Biochemist: The target is the bacterial molybdopterin synthase sulfur carrier subunit: MKLRILFFASLRDASGVGEKQMDVEPGQSVADLWQGVSAGFEQLPAKVLCAVNQEYVDNDYLLQEGDIEVAFFPPVTGG

The starting antibody Fv, numbered sequentially along each chain, is: VH: QVQLVQSGAEVKKPGASVKVSCKAFGYDFTHRYMHWVRQAPGQGLEWVGWIYPLLGVTNYAQKFQGRVTMTRDTSISTAYMELSRLRSDDTAVYYCARIGKGTPRVSIWGQGTMVTVSS VL: DIQMTQSPSSVSASVGDRVTIACRASESIDKGVNWYQQRPGKAPQLLIYAASNLQSGVPSRFSGSGSGTDFTLTINSLQPEDFATYYCQQVFTTPYTFGGGTKLEIK

The two are predicted to dock like this:
């Protein structure tokens, strides 16, 4: 399936990429997707916050048919 | 029941600023993007931008970049849109709207806030 | 920015008629189109999402079709409550632009 992958804030700055399209297998987790798209960028964090179709998901969320957009955001700092 | 309740009508002079509020009920306010859309009298709909309340991250239409600020207060489940340096063509009804379940789509709307800019 | 050209700008029809409203995107947006109904003095309401999916609670007389640049909303057997203004919106990339609207009037 084809996804729009969006990188916000410091993730956009560090990767040099704001948006890309990818073919992604259904059943892959958003954590696995992040690992794949962040590979080769040492300055990117191992964990991020995710939204699928503009709704928050946990990192173990499994991508499915009908998902069209995945947005990655830097983790919340401090608390 | 999911509901968005907006602040009341505002009358402003050119050059002023306005801040419209949108209070959310019946769902986890922080987990879904909030959109702002406006409509000038007798005209069509115009997308202004969105805010992701969990993080305060925003995305604005280029037309409004530099004049609009979207914020939120998660403790009272309220989103805000502030538009500065108002001019007469900013006269419109301003809607907050939440995405629905599934694909990115706006399915829950506030009642609208009329902002009148008159000299 | 992606422009959405909506036609016609207005249409007169009678109860029971079939009406088709068109929307064209300035570049391919796949199925990234929503359709809204707006009654006078009210907020818009979502009818169709992802070009062809009926929003929950919307009557089956409404249908949407299209992919790429050309999209249609069809209303079969118009009812009195269907007289309103209809908008398409592209939701493929920001800014999420709307069409100019189609006012559906009683003949």
């Amino acid at each position: 399936m084809k996804l729009r992958i969006l990188f916000f804030a410091s993730l956009r700055d560090a990767s040099g990429v704001g948006e890309k399209q990818m073919d992604v297998e259904p059943g892959q987790s958003v954590a696995d997707l992040w690992q794949g798209v962040s590979a080769g960028f040492e300055q990117l964090p191992a964990k991020v916050l995710c939204a699928v179709n503009q709704e928050y998901v946990d990192n173990d969320y499994l991508l499915q048919e009908g998902d069209i957009e995945v947005a990655f955001f830097p983790p919340v700092t401090g608390g | 029941q999911v509901q968005l309740v907006q602040s009341g009508a505002e009358v402003k002079k050119p050059g002023a600023s306005v801040k419209v509020s949108c209070k959310a009920f019946g769902y986890d306010f922080t987990h879904r993007y909030m959109h702002w859309v406006r409509q000038a009298p007798g005209q069509g709909l115009e997308w202004v931008g969105w805010i992701y309340p969990l993080l305060g991250v925003t995305n604005y239409a280029q037309k409004f970049q530099g004049r609009v600020t979207m914020t939120r207060d998660t403790s009272i489940s309220t989103a805000y849109m502030e538009l500065s340096r108002l001019r007469s063509d900013d006269t419109a009804v301003y809607y907050c709207a939440r995405i629905g379940k599934g694909t990115p789509r706006v399915s829950i709307w506030g009642q609208g806030t009329m902002v009148t800019v008159s000299s | 920015d992606i422009q959405m050209t909506q036609s016609p700008s207005s249409v007169s029809a009678s109860v029971g008629d079939r009406v088709t409203i068109a929307c064209r995107a300035s570049e391919s947006i796949d199925k990234g189109v929503n359709w809204y109904q707006q009654r006078p003095g009210k907020a818009p309401q979502l009818l169709i999402y992802a070009a062809s999916n009926l929003q929950s609670g919307v009557p089956s007389r409404f249908s949407g079709s299209g992919s790429g640049t050309d999209f249609t909303l069809t209303i079969n057997s118009l009812q009195p409550e269907d007289f309103a203004t209809y908008y398409c919106q592209q939701v493929f990339t920001t800014p999420y632009t709307f069409g100019g609207g189609t006012k559906l009037e009683i003949k």

Structural biologist: All the structures and outcomes here are computed predictions, untested by experiment.

Biochemist: VH Trp50, in CDR-H2, rests against target Phe8. What happens to binding with p.Trp50Met?

Structural biologist: It probably deteriorates. No reliable pose emerges, but flexible methionine may be a poor substitute for a broad ring against phenylalanine.

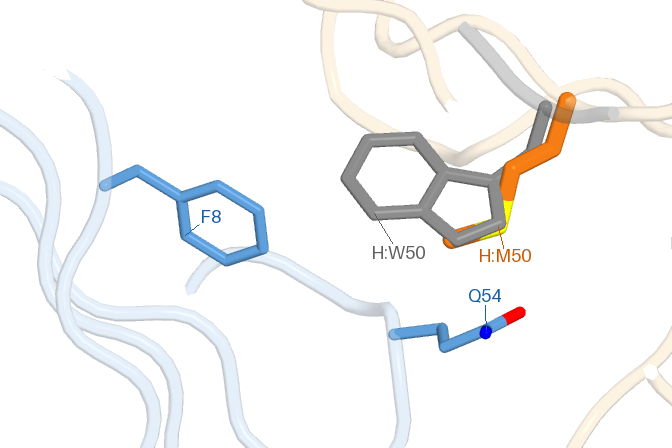
VH p.Trp50Met near target Phe8 and Gln54, with the old side chain gray, the new one orange and target residues blue. Dashes in these pictures mark polar contacts in a single prediction; a bond that most other predictions lack is treated as absent in the text.

Biochemist: VH His31, in CDR-H1, lies against target Tyr56, and their backbones share a hydrogen bond. Does p.His31Asp weaken the interaction?

Structural biologist: No, predicted binding is essentially unaffected. Aspartate keeps both contacts, and VH Arg105 gains a salt bridge to target Glu55. Without a clear advantage, the starting design remains our template, the best so far.

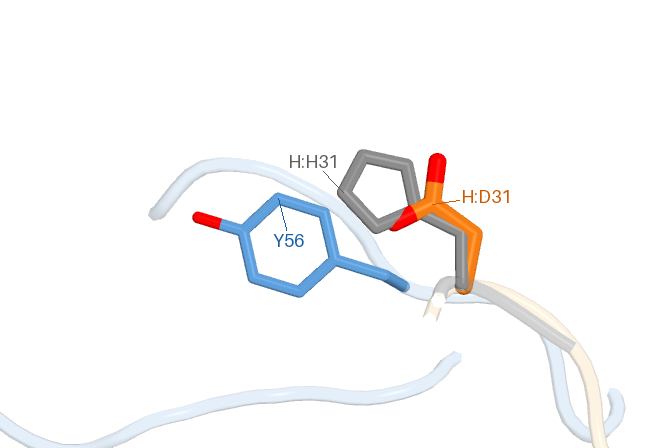
VH p.His31Asp beside target Tyr56.

Biochemist: At that same contact with target Tyr56, is VH p.His31Ile a help, a hindrance, or neither?

Structural biologist: A predicted hindrance, with no dependable pose. Since aspartate is tolerated, isoleucine's greasy, beta-branched side chain may be what disturbs the backbone pairing.

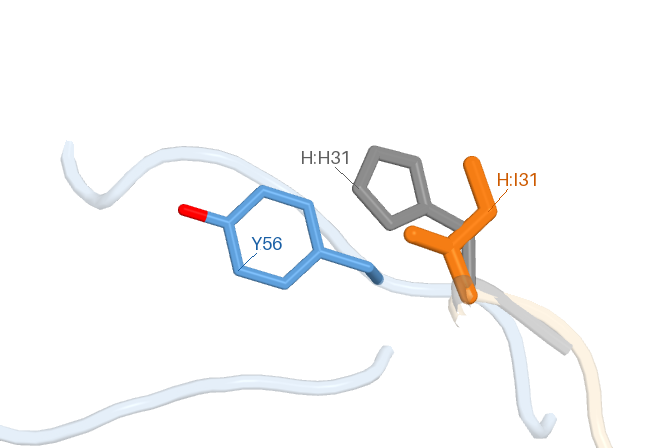
VH p.His31Ile beside target Tyr56.

Biochemist: VH Arg32 lies against target Glu55 in a salt bridge, while VH Ile99, in CDR-H3, grazes target Gln54. True or false: p.Arg32Asn with p.Ile99Glu strengthens binding.

Structural biologist: False; predicted binding gets far weaker, and the pose is uncertain. Removing a positive charge and adding a negative one near target Glu55 could be unfavorable, though the replacements' effects cannot be separated.

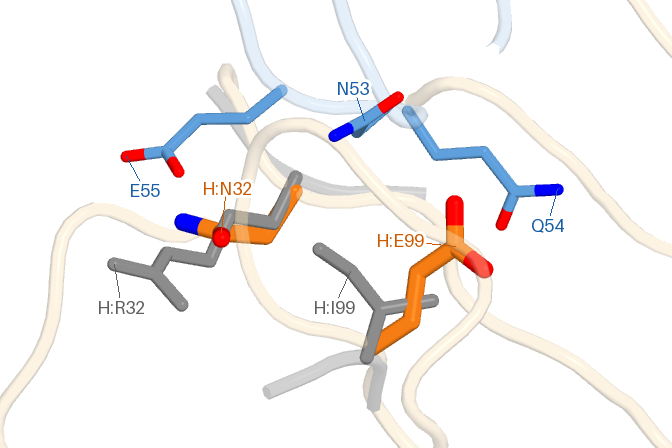
VH p.Arg32Asn and p.Ile99Glu, overlaid on the template's pose, with target Asn53, Gln54 and Glu55.

Biochemist: VH Tyr33 presses against target Gln54 and pairs with its backbone; VH Leu55 touches target Leu49 and Phe73. What happens with p.Tyr33Leu plus p.Leu55Asp?

Structural biologist: Binding probably deteriorates sharply, and the variant cannot be placed reliably. Losing a ring, putting a charge against a hydrophobic patch, or both might be responsible.

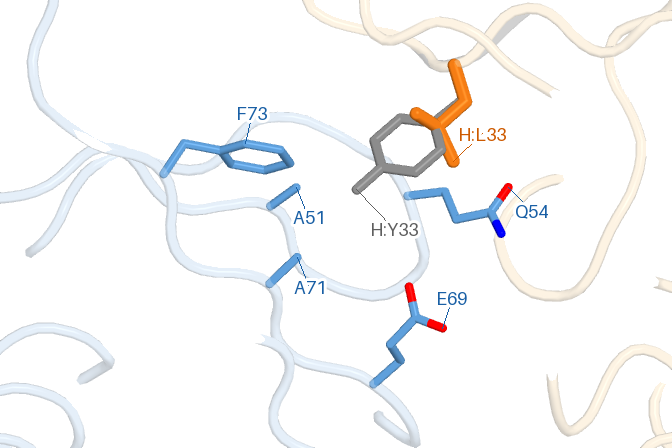
VH p.Tyr33Leu, overlaid on the template's pose, with target Ala51, Gln54 and Phe73.

Biochemist: VH Tyr33 and Ile99 both meet target Gln54, the latter only lightly. Does p.Tyr33Asn with p.Ile99Ser weaken the interaction?

Structural biologist: Yes, greatly, according to the prediction. There is no trustworthy pose, but small polar side chains may together leave target Gln54 poorly enclosed.

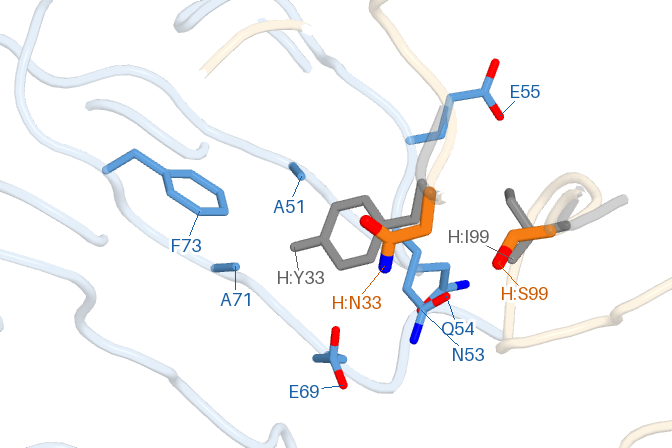
VH p.Tyr33Asn and p.Ile99Ser, overlaid on the template's pose, with target Ala51, Gln54 and Phe73.

Biochemist: What is your verdict on VH p.Ile99Gly alone, given that isoleucine only brushes target Gln54?

Structural biologist: Probably a hindrance, with no settled pose. So light a contact hardly explains that; isoleucine may support the shape of CDR-H3, which glycine would loosen.

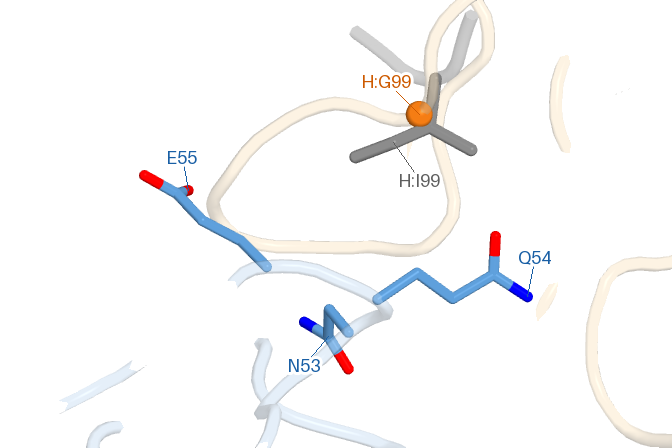
VH p.Ile99Gly near target Asn53, Gln54 and Glu55.

Biochemist: Back to VH Trp50, against target Phe8. True or false: p.Trp50Tyr strengthens binding.

Structural biologist: False; binding is expected to weaken, and the pose is unresolved. With methionine also falling short, the position seems to need tryptophan's size and shape, beyond just an aromatic or hydrophobic group.

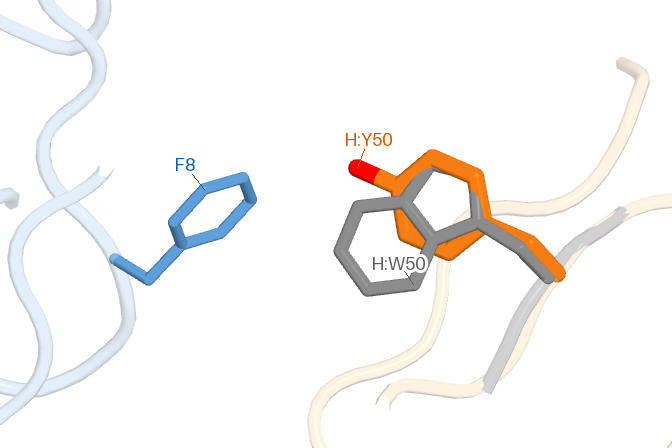
VH p.Trp50Tyr, overlaid on the template's pose, with target Phe8.

Biochemist: VH Pro104, in CDR-H3, has no consistent contact with the target. What happens with p.Pro104Asn?

Structural biologist: Binding probably improves. Asparagine hydrogen-bonds to target Glu55 and the backbone of target Asn53. VH Arg98 also gains a salt bridge to that glutamate, and VH Thr103 settles against target Gly66, pairing backbones. The amide offers hydrogen bonds that proline cannot, and the freed loop may fit better. This variant becomes the template.

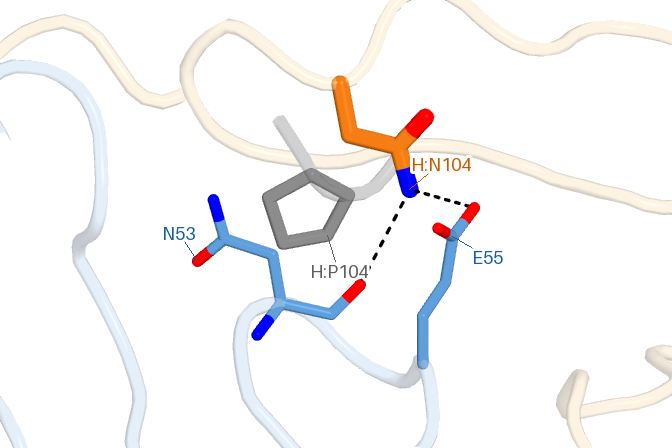
VH p.Pro104Asn with target Asn53 and Glu55, the earlier binder overlaid on the new pose.

Biochemist: VH Leu54, in CDR-H2, leans on target Tyr56. Does p.Leu54Arg weaken the interaction?

Structural biologist: Yes, the modelled interaction weakens. Arginine meets target Leu49 instead, and a charged group there presumably compensates poorly for losing leucine's fit against the ring.

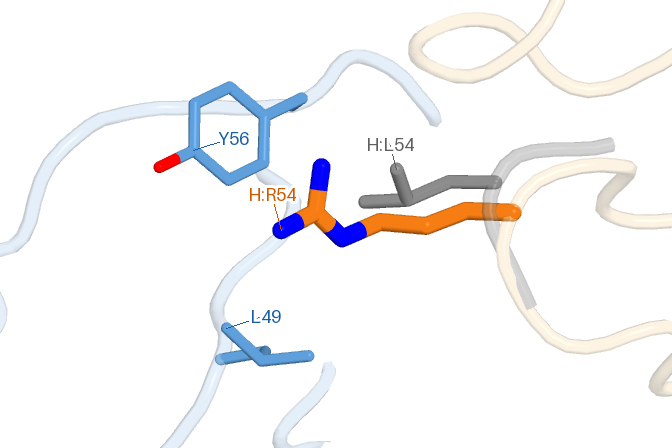
VH p.Leu54Arg with target Leu49 and Tyr56.

Biochemist: VH Lys101, in CDR-H3, touches target Asn53, Gln54, Ile68 and Glu69. It hydrogen-bonds to the asparagine's backbone and forms a salt bridge with the glutamate, close to the like charge of target Arg4. Does p.Lys101Arg help, hinder, or neither?

Structural biologist: It probably hinders. Arginine keeps nearly everything, losing only the packing against target Asn53. The contacts explain little, though its bulkier charged tip may sit less comfortably near target Arg4.

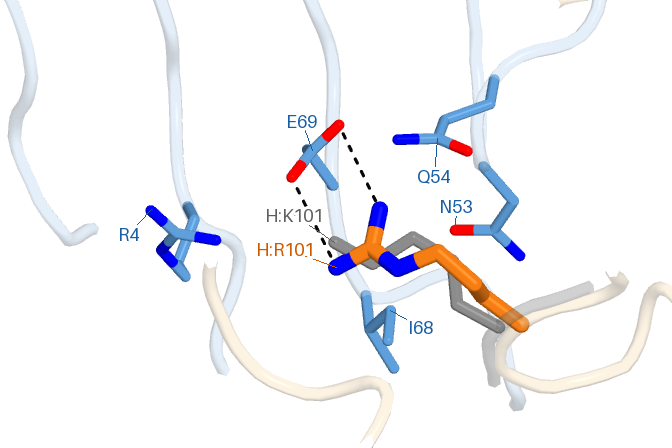
VH p.Lys101Arg with target Arg4, Asn53, Gln54, Ile68 and Glu69.

Biochemist: VH Gly102 skims target Asn53, Gly66 and Ile68. True or false: p.Gly102Thr strengthens binding.

Structural biologist: False; computed binding gets much weaker, with no convincing pose. There may be no room for a side chain, or the loop may need a bend that glycine makes easily.

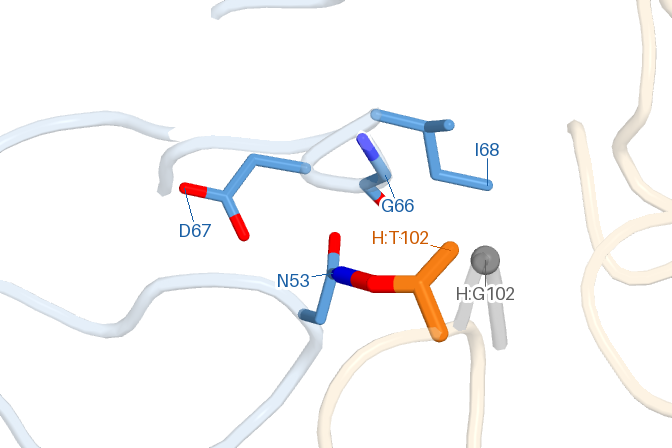
VH p.Gly102Thr near target Asn53, Gly66, Asp67 and Ile68.

Biochemist: VH Tyr52, in CDR-H2, sits against target Phe73. What happens with p.Tyr52Phe?

Structural biologist: Binding probably improves. Phenylalanine keeps that contact and adds target Tyr56, while VH Tyr33 reaches target Ala51. Shedding the hydroxyl likely lets the ring nestle into this largely nonpolar patch. The replacement joins VH Asn104 in the template.

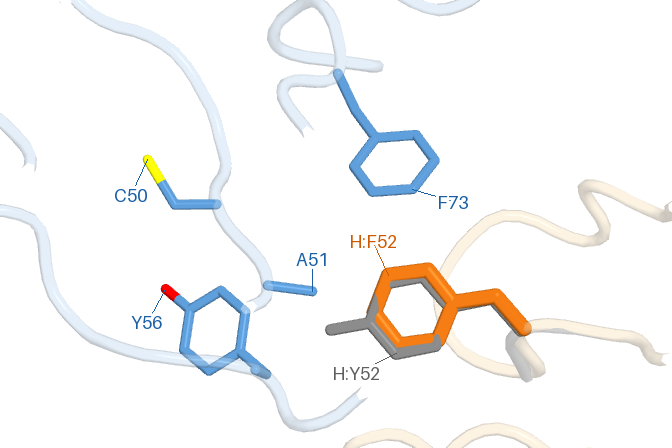
VH p.Tyr52Phe with target Cys50, Ala51, Tyr56 and Phe73.

Biochemist: VH Lys101 still bridges to target Glu69 and lies along target Asn53, Gln54 and Ile68. Does p.Lys101Ser weaken the interaction?

Structural biologist: Yes, the predicted loss is large. Serine loses the salt bridge and backbone hydrogen bond and scarcely reaches the surface. VL Tyr96 gains a hydrogen bond to target Glu69, apparently too little to compensate. Taken with arginine, this suggests that lysine's charge, reach and slimness all matter.

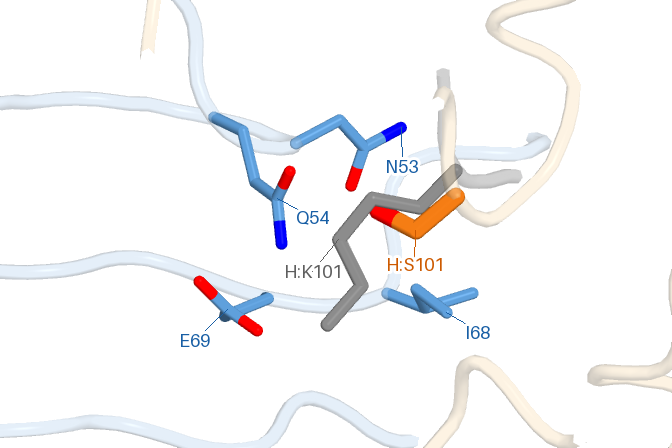
VH p.Lys101Ser with target Asn53, Gln54, Ile68 and Glu69.

Biochemist: Returning to VH Leu54, against target Tyr56, could you give me your verdict on p.Leu54Tyr?

Structural biologist: A likely hindrance. Tyrosine contacts target Leu49 and Val76 instead, and VH Tyr33 loses target Ala51. Both larger residues tried here abandon target Tyr56, so leucine's size seems to suit that contact.

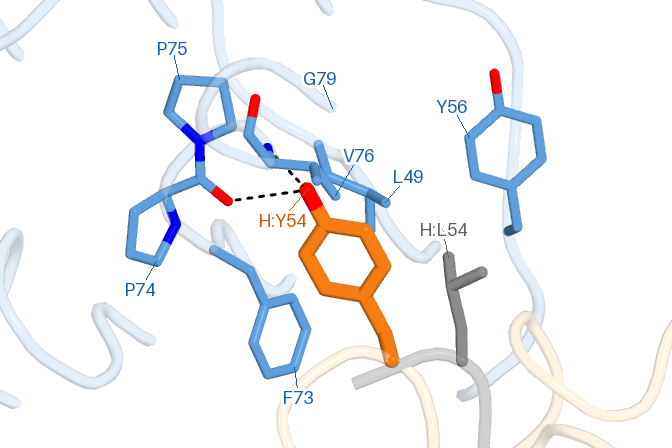
VH p.Leu54Tyr with target Leu49, Tyr56, Phe73 and Val76.

Biochemist: VH Leu55 touches target Leu49 and Phe73, while VL Gly32, in CDR-L1, makes no lasting contact. True or false: VH p.Leu55Val with VL p.Gly32Tyr strengthens binding.

Structural biologist: True, predicted binding improves greatly. Valine keeps only target Phe73, the new tyrosine lies against target Ile68, and VH Phe52 gains target Ala51. The hydrogen bonds from VH Thr103 to target Gly66 and from VH Asn104 to target Asn53 disappear. Added hydrophobic contact may outweigh those losses, but neither replacement can be credited alone. Both enter the template.

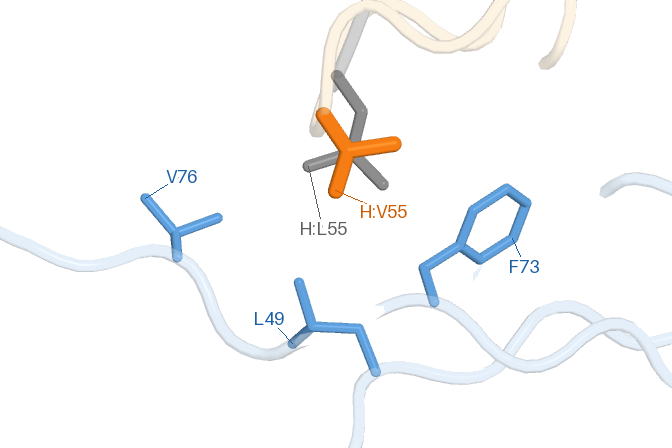
VH p.Leu55Val with target Leu49, Phe73 and Val76.

Biochemist: VH His31 still pairs with target Tyr56, and VH Lys101 bridges to target Glu69 while touching target Gln54 and Ile68. What happens when p.His31Asp and p.Lys101Arg come together?

Structural biologist: Binding probably deteriorates a great deal. Both positions keep their contacts, but VH Tyr33 loses its contact in the template with target Phe73, and VL Thr93 its hydrogen bond to target Arg4. The earlier single variants make arginine the likelier cause, though they sit on different templates.

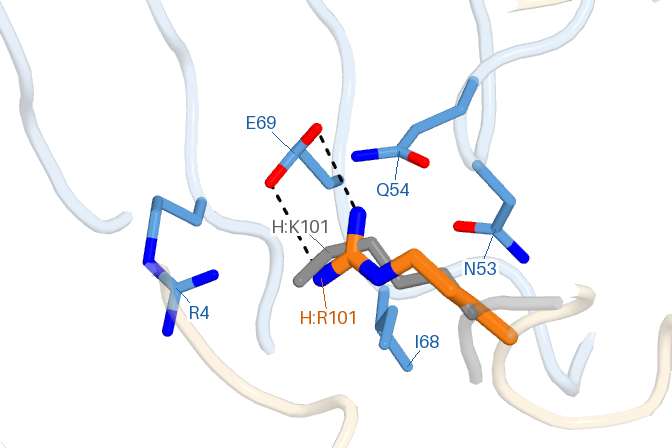
VH p.Lys101Arg with target Arg4, Asn53, Gln54, Ile68 and Glu69.

Biochemist: VH Tyr33 now spans target Ala51, Gln54 and Phe73, pairing backbones with the glutamine. Does p.Tyr33Leu alone weaken the interaction?

Structural biologist: Yes, it is expected to weaken severely. Leucine holds on to target Gln54, backbone bond included, but misses target Ala51 and Phe73, and VH Phe52 also loses that alanine. The tyrosine ring seems to link the polar and hydrophobic parts of the site.

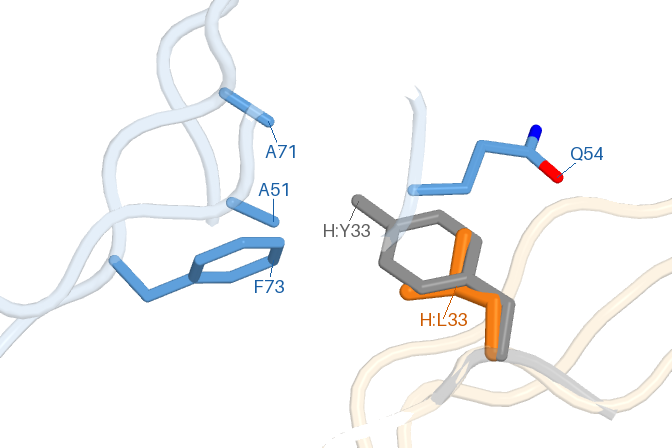
VH p.Tyr33Leu with target Ala51, Gln54, Ala71 and Phe73.

Biochemist: Which variant ranks best overall?

Structural biologist: The one carrying VH p.Tyr52Phe, p.Leu55Val and p.Pro104Asn with VL p.Gly32Tyr. It is predicted to bind far better than the start, with a confidently modelled interface. Its sequence is: VH: QVQLVQSGAEVKKPGASVKVSCKAFGYDFTHRYMHWVRQAPGQGLEWVGWIFPLVGVTNYAQKFQGRVTMTRDTSISTAYMELSRLRSDDTAVYYCARIGKGTNRVSIWGQGTMVTVSS VL: DIQMTQSPSSVSASVGDRVTIACRASESIDKYVNWYQQRPGKAPQLLIYAASNLQSGVPSRFSGSGSGTDFTLTINSLQPEDFATYYCQQVFTTPYTFGGGTKLEIK

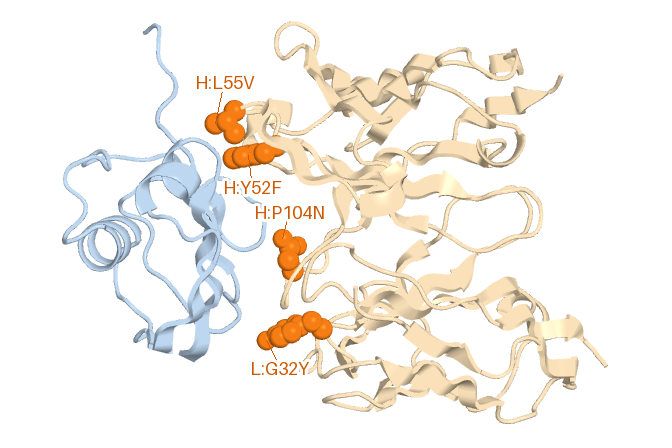
The whole final complex, with the target pale blue, the binder pale orange and side chains that differ from the start as orange spheres.

Biochemist: So what does this target want from a binder?

Structural biologist: The predictions favor backbone pairing from VH positions 31 and 33 to target Tyr56 and Gln54, surrounded by polar partners. VH His35 and VL Tyr96 hydrogen-bond to target Gln54, while VH Arg32, Arg98 and Asn104 engage target Glu55. VH Lys101 answers target Glu69, and VL Phe92 and Thr93 hydrogen-bond to target Arg4.

Over the hydrophobic surface, they favor well-fitted rings: VH Trp50 on target Phe8, and VH Tyr33 and Phe52 over target Ala51 and Phe73. VH Leu54 and Val57 add aliphatic contacts. VH Val55 on target Phe73 and VL Tyr32 on target Ile68 are favored as a pair.

In VH, they argue against shrinking Tyr33 or Trp50, enlarging Leu54, putting isoleucine at 31, or exchanging Lys101, even for arginine. They also favor keeping VH Ile99 and Gly102, which hardly meet the target but may shape the loop that does.